Interviewer: The target is uridine phosphorylase from Bacillota: MWRHREDTTKPVLTGEKQIQSAHGRREDFQLPETAVLLYMSGLDYIREQYKIELITKRFPRFLNACPVWRIQGEKDICLLDGGRGAPMAADTLEILRALGVRNVVSVGLMGGFARDIHVGDVIIPNRAYVEEGTSLHYYESIEYSEPDTALFQQLADYIPNHKTAPIVSMDAIYRQTFYKEALWRQKGCVGVDMETSALYSVGKYLELHVASVSMVSDRHPVSEADETWEWGMTKELRQKMLRQVIDVALSL

The starting minibinder is: NREIRRLEAEKKALIDELNTLDVIIIRLQGALRRAKRSGASGGKIRSLERQLAATQRESARLLVELKRVKRELKEAQERDARRRAAS

Predicted structure:
């Protein structure tokens, strides 16, 4: 148990303090209120398809910095690499919140393990089971986290042929065993990533609106005796999903 | 569409049962490995082997049913899409 109910004290480090301590900042800036987090490749494609401009070369999160881009639309949005793993997801959200972001849509990939999914399927997770430690620092007890209801529905309404399903997020990819996946399937999960449960849980803690769209990049064998591992997600499928997510984000 | 909803419900029920059998199969495989390592009686080993084989047979049977339901669902969805396009 890492979140203590009796602890009413302030954090030692805040998003504001982290921004102030980041060297290389010469100007105050505030981000557009909607951000898209990339958990997959595709920036070059997005730069070809949209009018984008650099806001900053160095997003001031505690972990690895990254560029932040503006995409022009009816309301501008910002775009940045989400990094990898639940710690970076929380770091990213804390800084985004401090810079004025209110809506966050993540777009990425997942490993699929359910019997009724295929490579290239687009999943909009309505639940993310917590198998990462970051959420447990924000909440005393949490089994799963959920997206913002309104943002989830906007994505679901716009993206045709998607599937709504639970997923699991975990922080130890080499400990994903056939037994764990069988247990996760029994809970209804269709796939696994490293971030979504923390994006949802930390986002809610910070009063952000968060939702996620994920493509199945590969499908795991169902059992040790099963030799089939499906691959073959195409660049075109990824690019289509990216356009769909960006267009929804621009219309918020 | 009632046919599509019925087939979707049947598919879900089959998947739920298969997911349960997956866990049981793995637990039986583990129990069998532990029994063999510890030198358990032949009767205990045979009992675990029978349970595993029966569970694997049920899983295989449900997989056949799931393939049938998936095929019928796809056909029903294609018929519905054509009907919608014609109206």
């Amino acid at each position: 148990m890492w979140r203590h109910r009796e602890d009413t004290t302030k954090p030692v480090l805040t998003g504001e303090k982290q921004i102030q301590s980041a060297h290389g900042r010469r100007e105050d800036f505030q981000l557009p209120e909607t951000a898209v987090l990339l958990y997959m490749s595709g920036l070059d494609y997005i730069r070809e398809q949209y009018k984008i401009e650099l806001i900053t070369k160095r997003f001031p999160r505690f972990l690895n910095a990254c560029p932040v881009w503006r995409i022009q639309g009816e309301k501008d949005i910002c775009l940045l690499d989400g990094g990898r793993g639940a710690p970076m997801a929380a770091d990213t959200l804390e800084i985004l919140r401090a810079l004025g972001v209110r809506n966050v849509v993540s777009v990425g990939l997942m490993g699929g393990f359910a019997r009724d999914i295929h490579v290239g399927d687009v999943i909009i997770p309505n639940r993310a089971y917590v198998e990462e430690g970051t959420s447990l620092h924000y909440y005393e007890s949490i089994e799963y986290s959920e997206p913002d209801t309104a943002l989830f529905q906007q994505l679901a309404d716009y993206i045709p042929n998607h599937k709504t399903a639970p997923i699991v997020s975990m922080d130890a990819i080499y400990r994903q065993t056939f037994y764990k996946e069988a247990l996760w399937r029994q809970k209804g999960c269709v796939g696994v990533d490293m971030e979504t449960s923390a994006l949802y849980s930390v986002g809610k803690y910070l009063e952000l609106h968060v939702a996620s769209v994920s493509m199945v990049s590969d499908r795991h064998p169902v059992s040790e005796a099963d030799e089939t591992w499906e691959w073959g997600m195409t660049k075109e499928l990824r690019q289509k999903m990216l356009r769909q997510v960006i267009d929804v984000a621009l219309s918020l | 569409n009632r046919e599509i909803r019925r087939l979707e419900a049947e598919k879900k029920a089959l998947i739920d049962e298969l997911n349960t059998l997956d866990v049981i199969i793995i637990r039986l495989q583990g129990a069998l490995r532990r029994a063999k390592r510890s030198g358990a009686s032949g009767g205990k080993i045979r009992s675990l082997e029978r349970q595993l084989a029966a569970t694997q047979r049920e899983s295989a049977r449900l997989l056949v049913e799931l393939k049938r339901v998936k095929r019928e669902l796809k056909e029903a969805q294609e018929r519905d899409a054509r009907r919608r396009a014609a109206s």

Designer: All structures and binding changes here come from computational prediction rather than laboratory measurement.

Interviewer: How does the binder fare with T20D/D80E?

Designer: It scores above the start and becomes the reference. In helix 1, D20 keeps threonine's hydrogen bond to target Q186, and its carboxylate may be a better acceptor. Position 80, in helix 2, has no lasting target contact either way, but the two effects aren't separated.

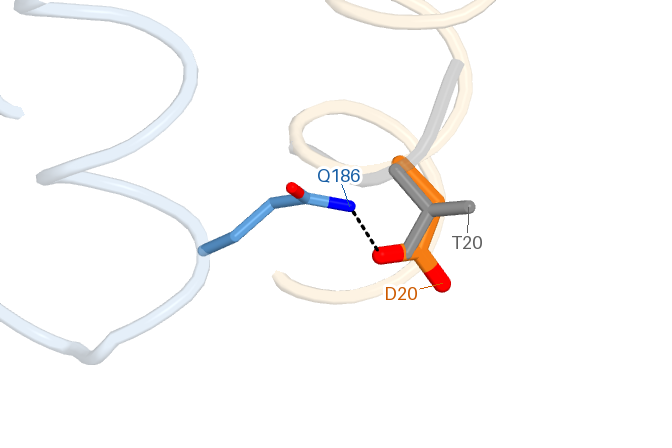
T20D beside target Q186, with the old side chain gray, the new one orange and the target's residues blue. These views use one predicted model apiece and draw its polar contacts as dashes; the discussion ignores those that don't recur across predictions.

Interviewer: What about K44V/L63E, both in helix 2?

Designer: That candidate is predicted to bind worse. Position 44 stays off the interface. Where L63 grazed target R115, E63 forms a salt bridge, and binder L66 also settles against R115. However, binder R27 loses its hydrogen bond to target Y179, which may outweigh those gains.

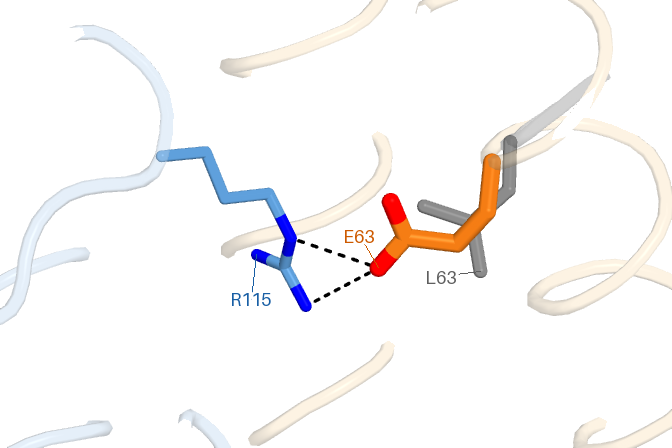
L63E beside target R115.

Interviewer: And D20S/V23F?

Designer: It scores far below the reference. D20 bonded to target Q186, while V23 nestled against target A182, L183 and Q186. A shorter serine and a bulky ring might disturb that fit, but the binder can't be placed reliably, so its new contacts are unknown.

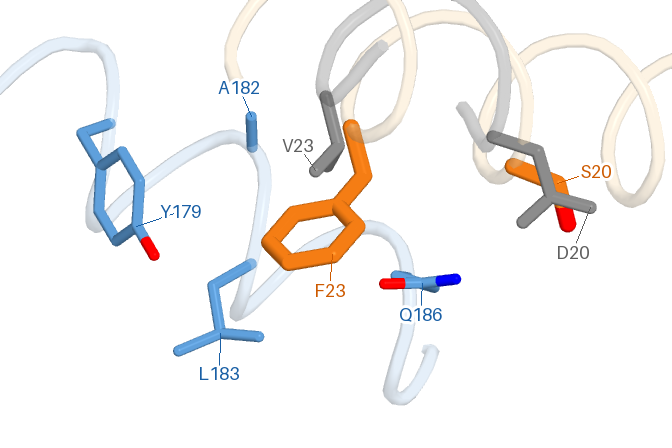
V23F and D20S with target Y179, A182, L183 and Q186.

Interviewer: What happens with L18N/D20S/V23H?

Designer: Predicted binding is far worse, and the binder's position is uncertain. L18 lay against target R115, and V23 against the patch around target A182. Making both polar while changing target Q186's hydrogen-bond partner offers several possible causes.

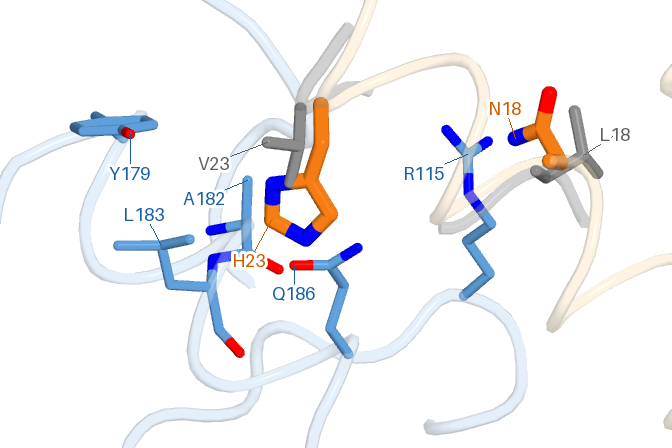
V23H and L18N, overlaid on the reference pose, with target R115, A182, L183 and Q186.

Interviewer: How about L18I/R27F?

Designer: This also scores far below the reference, with no dependable placement. Isoleucine changes the shape that met target R115, and phenylalanine cannot make arginine's hydrogen bond to target Y179. Either could matter.

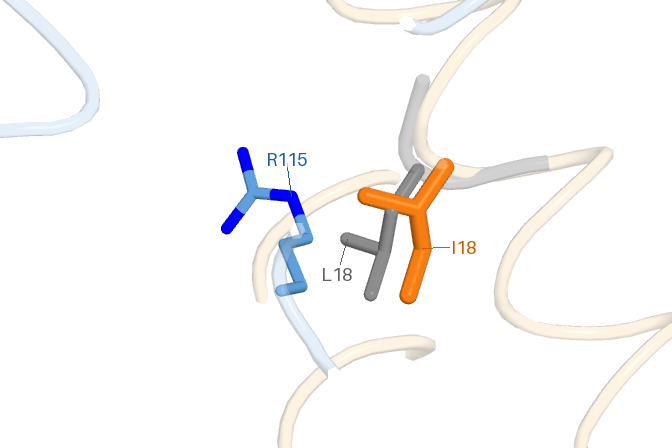
L18I beside target R115.

Interviewer: What does V23H/I26F/K70A do?

Designer: It is expected to bind far worse, and the arrangement of the complex is unclear. Rings replace V23, by target A182 and L183, and I26, which rested on target Y179, so crowding is plausible. K70 had only brushed target R115 and D116.

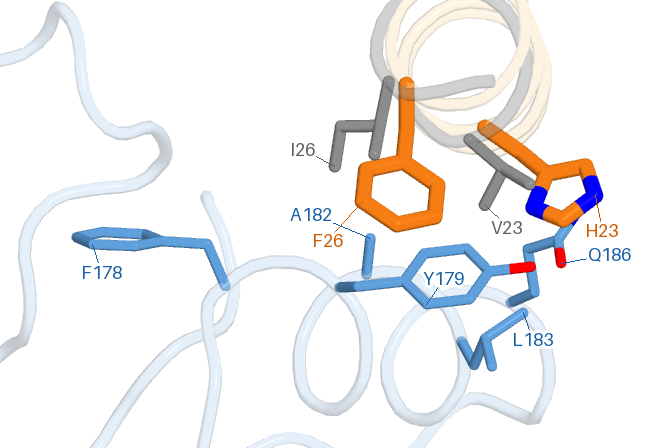
I26F and V23H, overlaid on the reference pose, with target F178, Y179, A182 and L183.

Interviewer: And K11R/L18W?

Designer: The pair scores far below the reference. K11's faint contact with target D116 disappears with arginine, while W18 lies against target R115 as leucine did. Those contacts don't explain so large a drop.

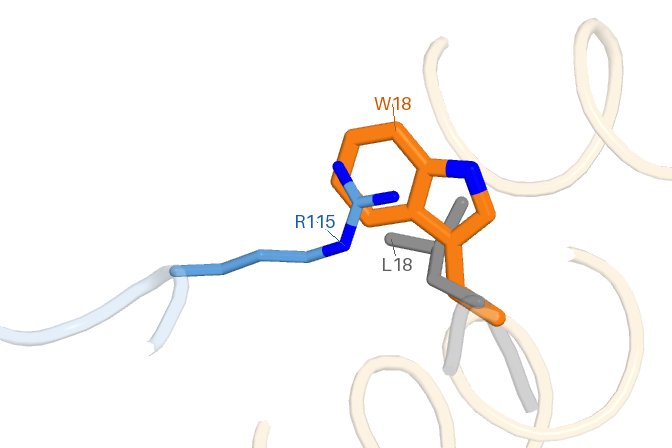
L18W beside target R115.

Interviewer: Where does I15V/L63V land?

Designer: It scores below the reference. I15 sat against target D116, which the shorter valine scarcely reaches. Position 63 only grazes target R115 before and after, so lost packing at 15 seems the likelier cause.

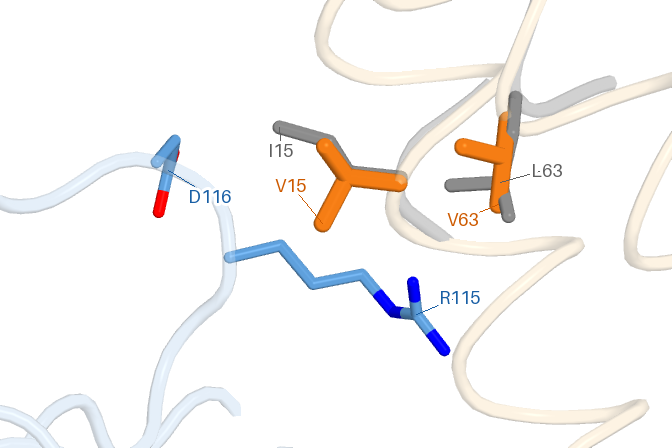
I15V and L63V with target R115 and D116.

Interviewer: What about G30I/R50S/K70M?

Designer: This candidate is predicted to bind better, and all three mutations carry forward. Glycine had no side chain to offer, whereas I30 rests against target Y179, as binder R27 now does too. Position 50 remains off the interface, and M70 loses lysine's light contact with target R115 and D116. Covering the tyrosine ring plausibly helps, though G30I is never tested alone.

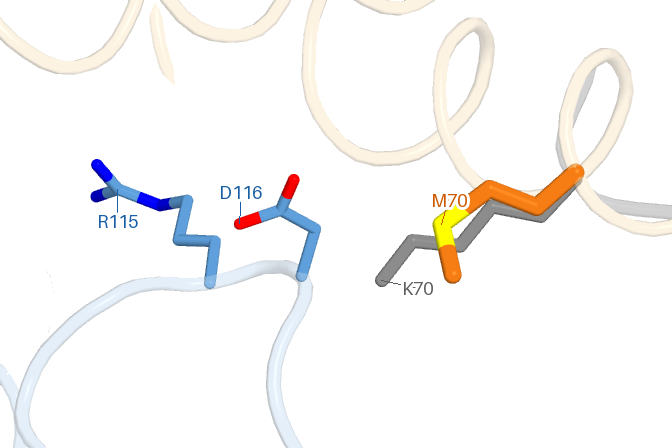
K70M with target R115 and D116.

Interviewer: How does N19E/R33H compare?

Designer: It scores below the new reference. N19 hydrogen-bonded to target R115 and the backbone of target R185; E19 keeps only the packing against R185. Unlike asparagine, glutamate has no side-chain donor. H33 also gives up arginine's salt bridge to target E224, so both mutations may contribute.

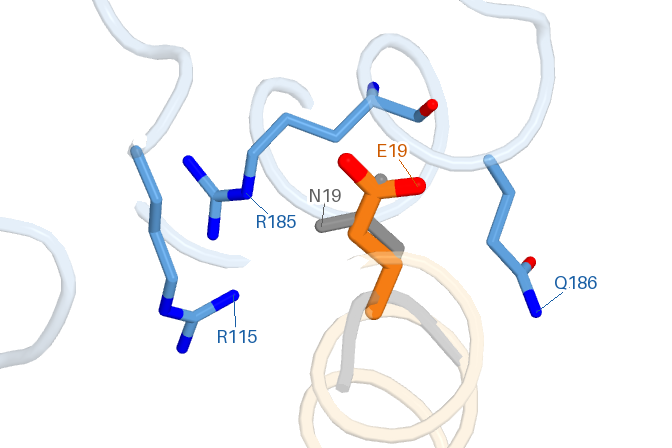
N19E with target R115, R185 and Q186.

Interviewer: And I26A/Q29Y?

Designer: Predicted binding is better, making this the reference. I26 touched target F178 and Y179, and alanine retains only Y179. Q29 had no stable partner, but Y29 leans against target E224, and binder M70 now meets target D116. The broad tyrosine ring may more than repay the contact lost at 26.

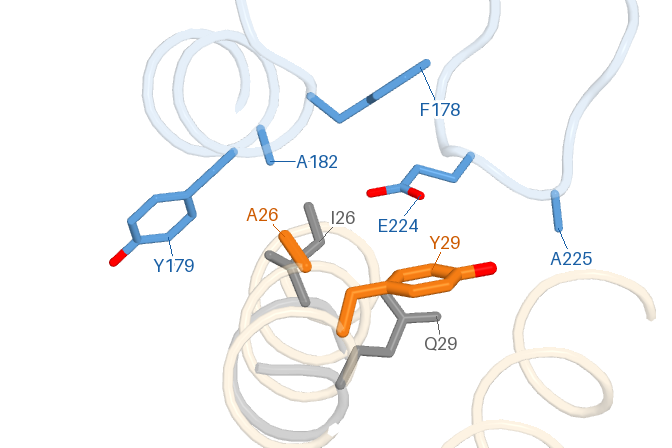
I26A and Q29Y with target F178, Y179 and E224.

Interviewer: What comes of R37K/L63D?

Designer: It scores above the reference and replaces it, for reasons the contacts don't reveal. Neither residue at 37 engages the target, D63 skims target R115 as leucine did, and binder N19 loses its bond to the backbone of target R185. Charge attraction to R115 is conceivable, but the earlier candidate with E63 made a salt bridge there and scored below its reference.

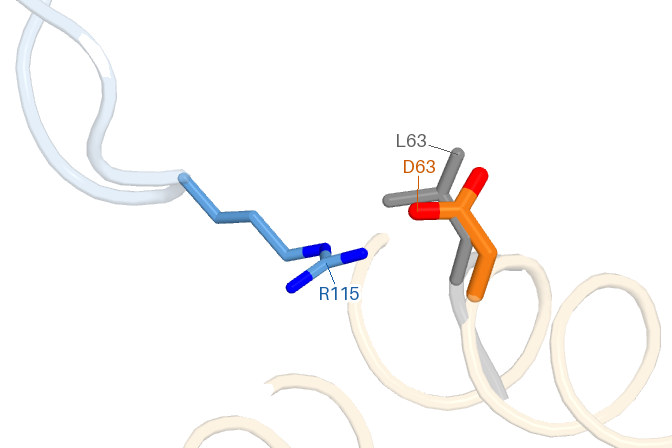
L63D beside target R115.

Interviewer: How about L18F/R27L?

Designer: That is predicted to bind far worse. F18 still meets target R115, and L27 still lies against target Y179, but without arginine's hydrogen bond. Binder N19 also trades its bond to target R115 for one to the backbone of target R185. This suggests that packing alone can't replace those polar contacts, although the larger residue at 18 may share the blame.

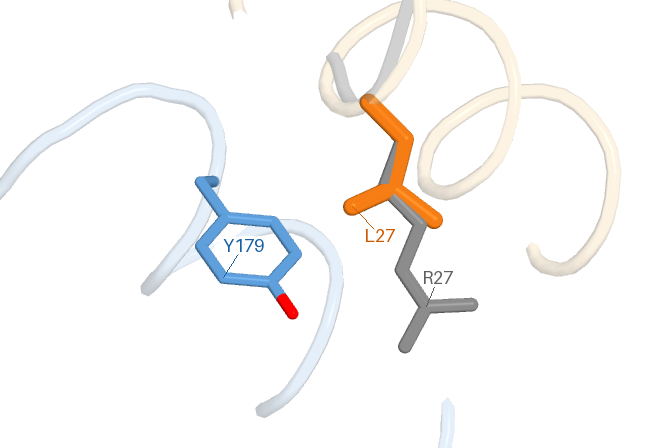
R27L beside target Y179.

Interviewer: What does V23F/Y29V give?

Designer: It scores below the reference. F23 keeps valine's partners and adds target Y179, while binder D22 gains packing against target R185. Yet binder R27 loses its hydrogen bond to Y179, and V29 hardly reaches target E224, where tyrosine rested. Phenylalanine can evidently fit at 23 in this model, but the losses seem to outweigh the added contact.

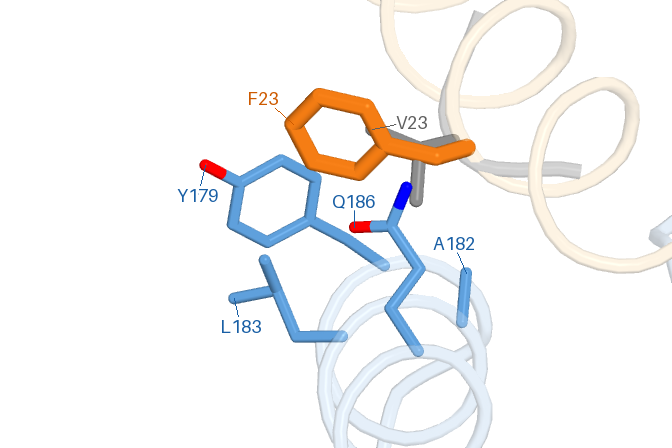
V23F with target Y179, A182, L183 and Q186.

Interviewer: And S59Y/M70S?

Designer: Modelled binding is far worse. Y59 hydrogen-bonds to target R115, which serine only brushed. Meanwhile S70 loses methionine's glancing contacts with target R115, D116 and H118, and binder K11 loses its salt bridge to D116. Loosening around D116 may cost more than the new bond provides.

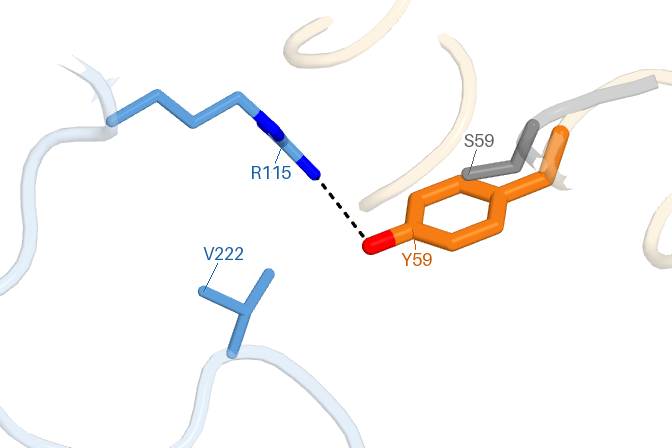
S59Y with target R115 and V222.

Interviewer: What about I15Y/N19Q/D20H?

Designer: It scores far below the reference, with no trustworthy bound arrangement. I15 rested on target D116, N19 bonded to target R115 and lay against R185, and D20 bonded to target Q186. All three replacements are larger, which may upset the spacing those contacts need.

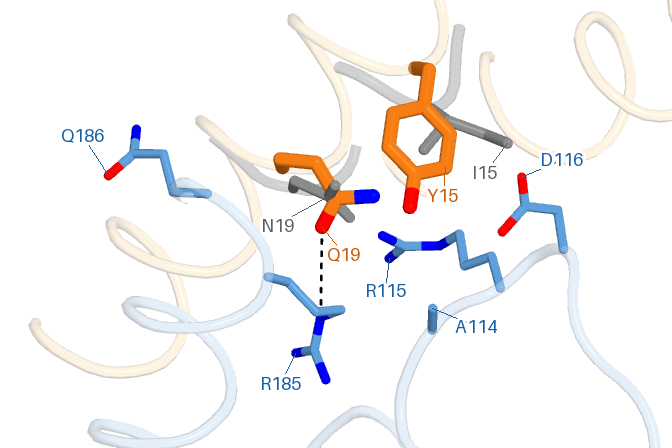
N19Q and I15Y with target R115, D116, R185 and Q186.

Interviewer: Which design comes out best overall?

Designer: The one carrying T20D/I26A/Q29Y/G30I/R37K/R50S/L63D/K70M/D80E. It is predicted to bind far better than the start, with a confidently modelled interface.

Its sequence is: NREIRRLEAEKKALIDELNDLDVIIARLYIALRRAKKSGASGGKIRSLESQLAATQRESARLDVELKRVMRELKEAQEREARRRAAS

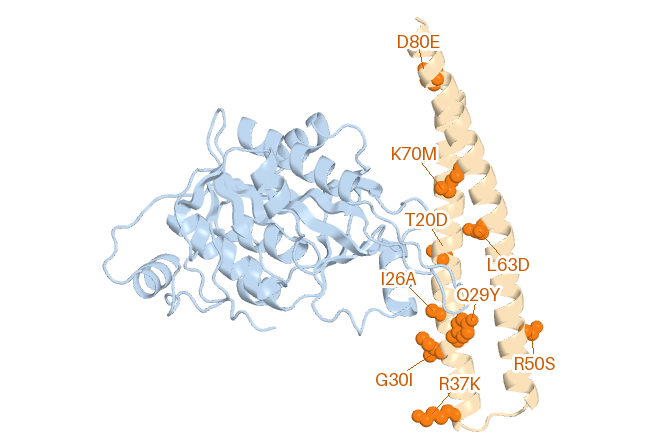
The final complex, with the target pale blue, the binder pale orange and side chains that differ from the start as orange spheres.

Interviewer: So what does this target want from a binder?

Designer: The predictions favor an interface carried mainly by helix 1. At one end, binder K11 forms a salt bridge with target D116, while aliphatic I15 rests against D116, and L18, joined by helix 2's L66, against target R115. In the middle, the binder's acidic D22 pairs with target R115 and R185, its N19 amide bonds to R115, and its D20 bonds to target Q186. Compact, hydrophobic V23 fits against target A182, L183 and Q186.

Farther along, binder A26, R27 and I30 surround target Y179, with arginine supplying a hydrogen bond as well as packing. The binder's aromatic Y29 and positive R33 both engage target E224.

The predictions disfavor replacing L18, putting rings at 23, losing R27's hydrogen bond, or disturbing I15, N19 and D20. Because the mutations come in groups, these are patterns rather than isolated effects. They also suggest caution about adding a bond to target R115 from helix 2 when an existing polar contact is lost in exchange.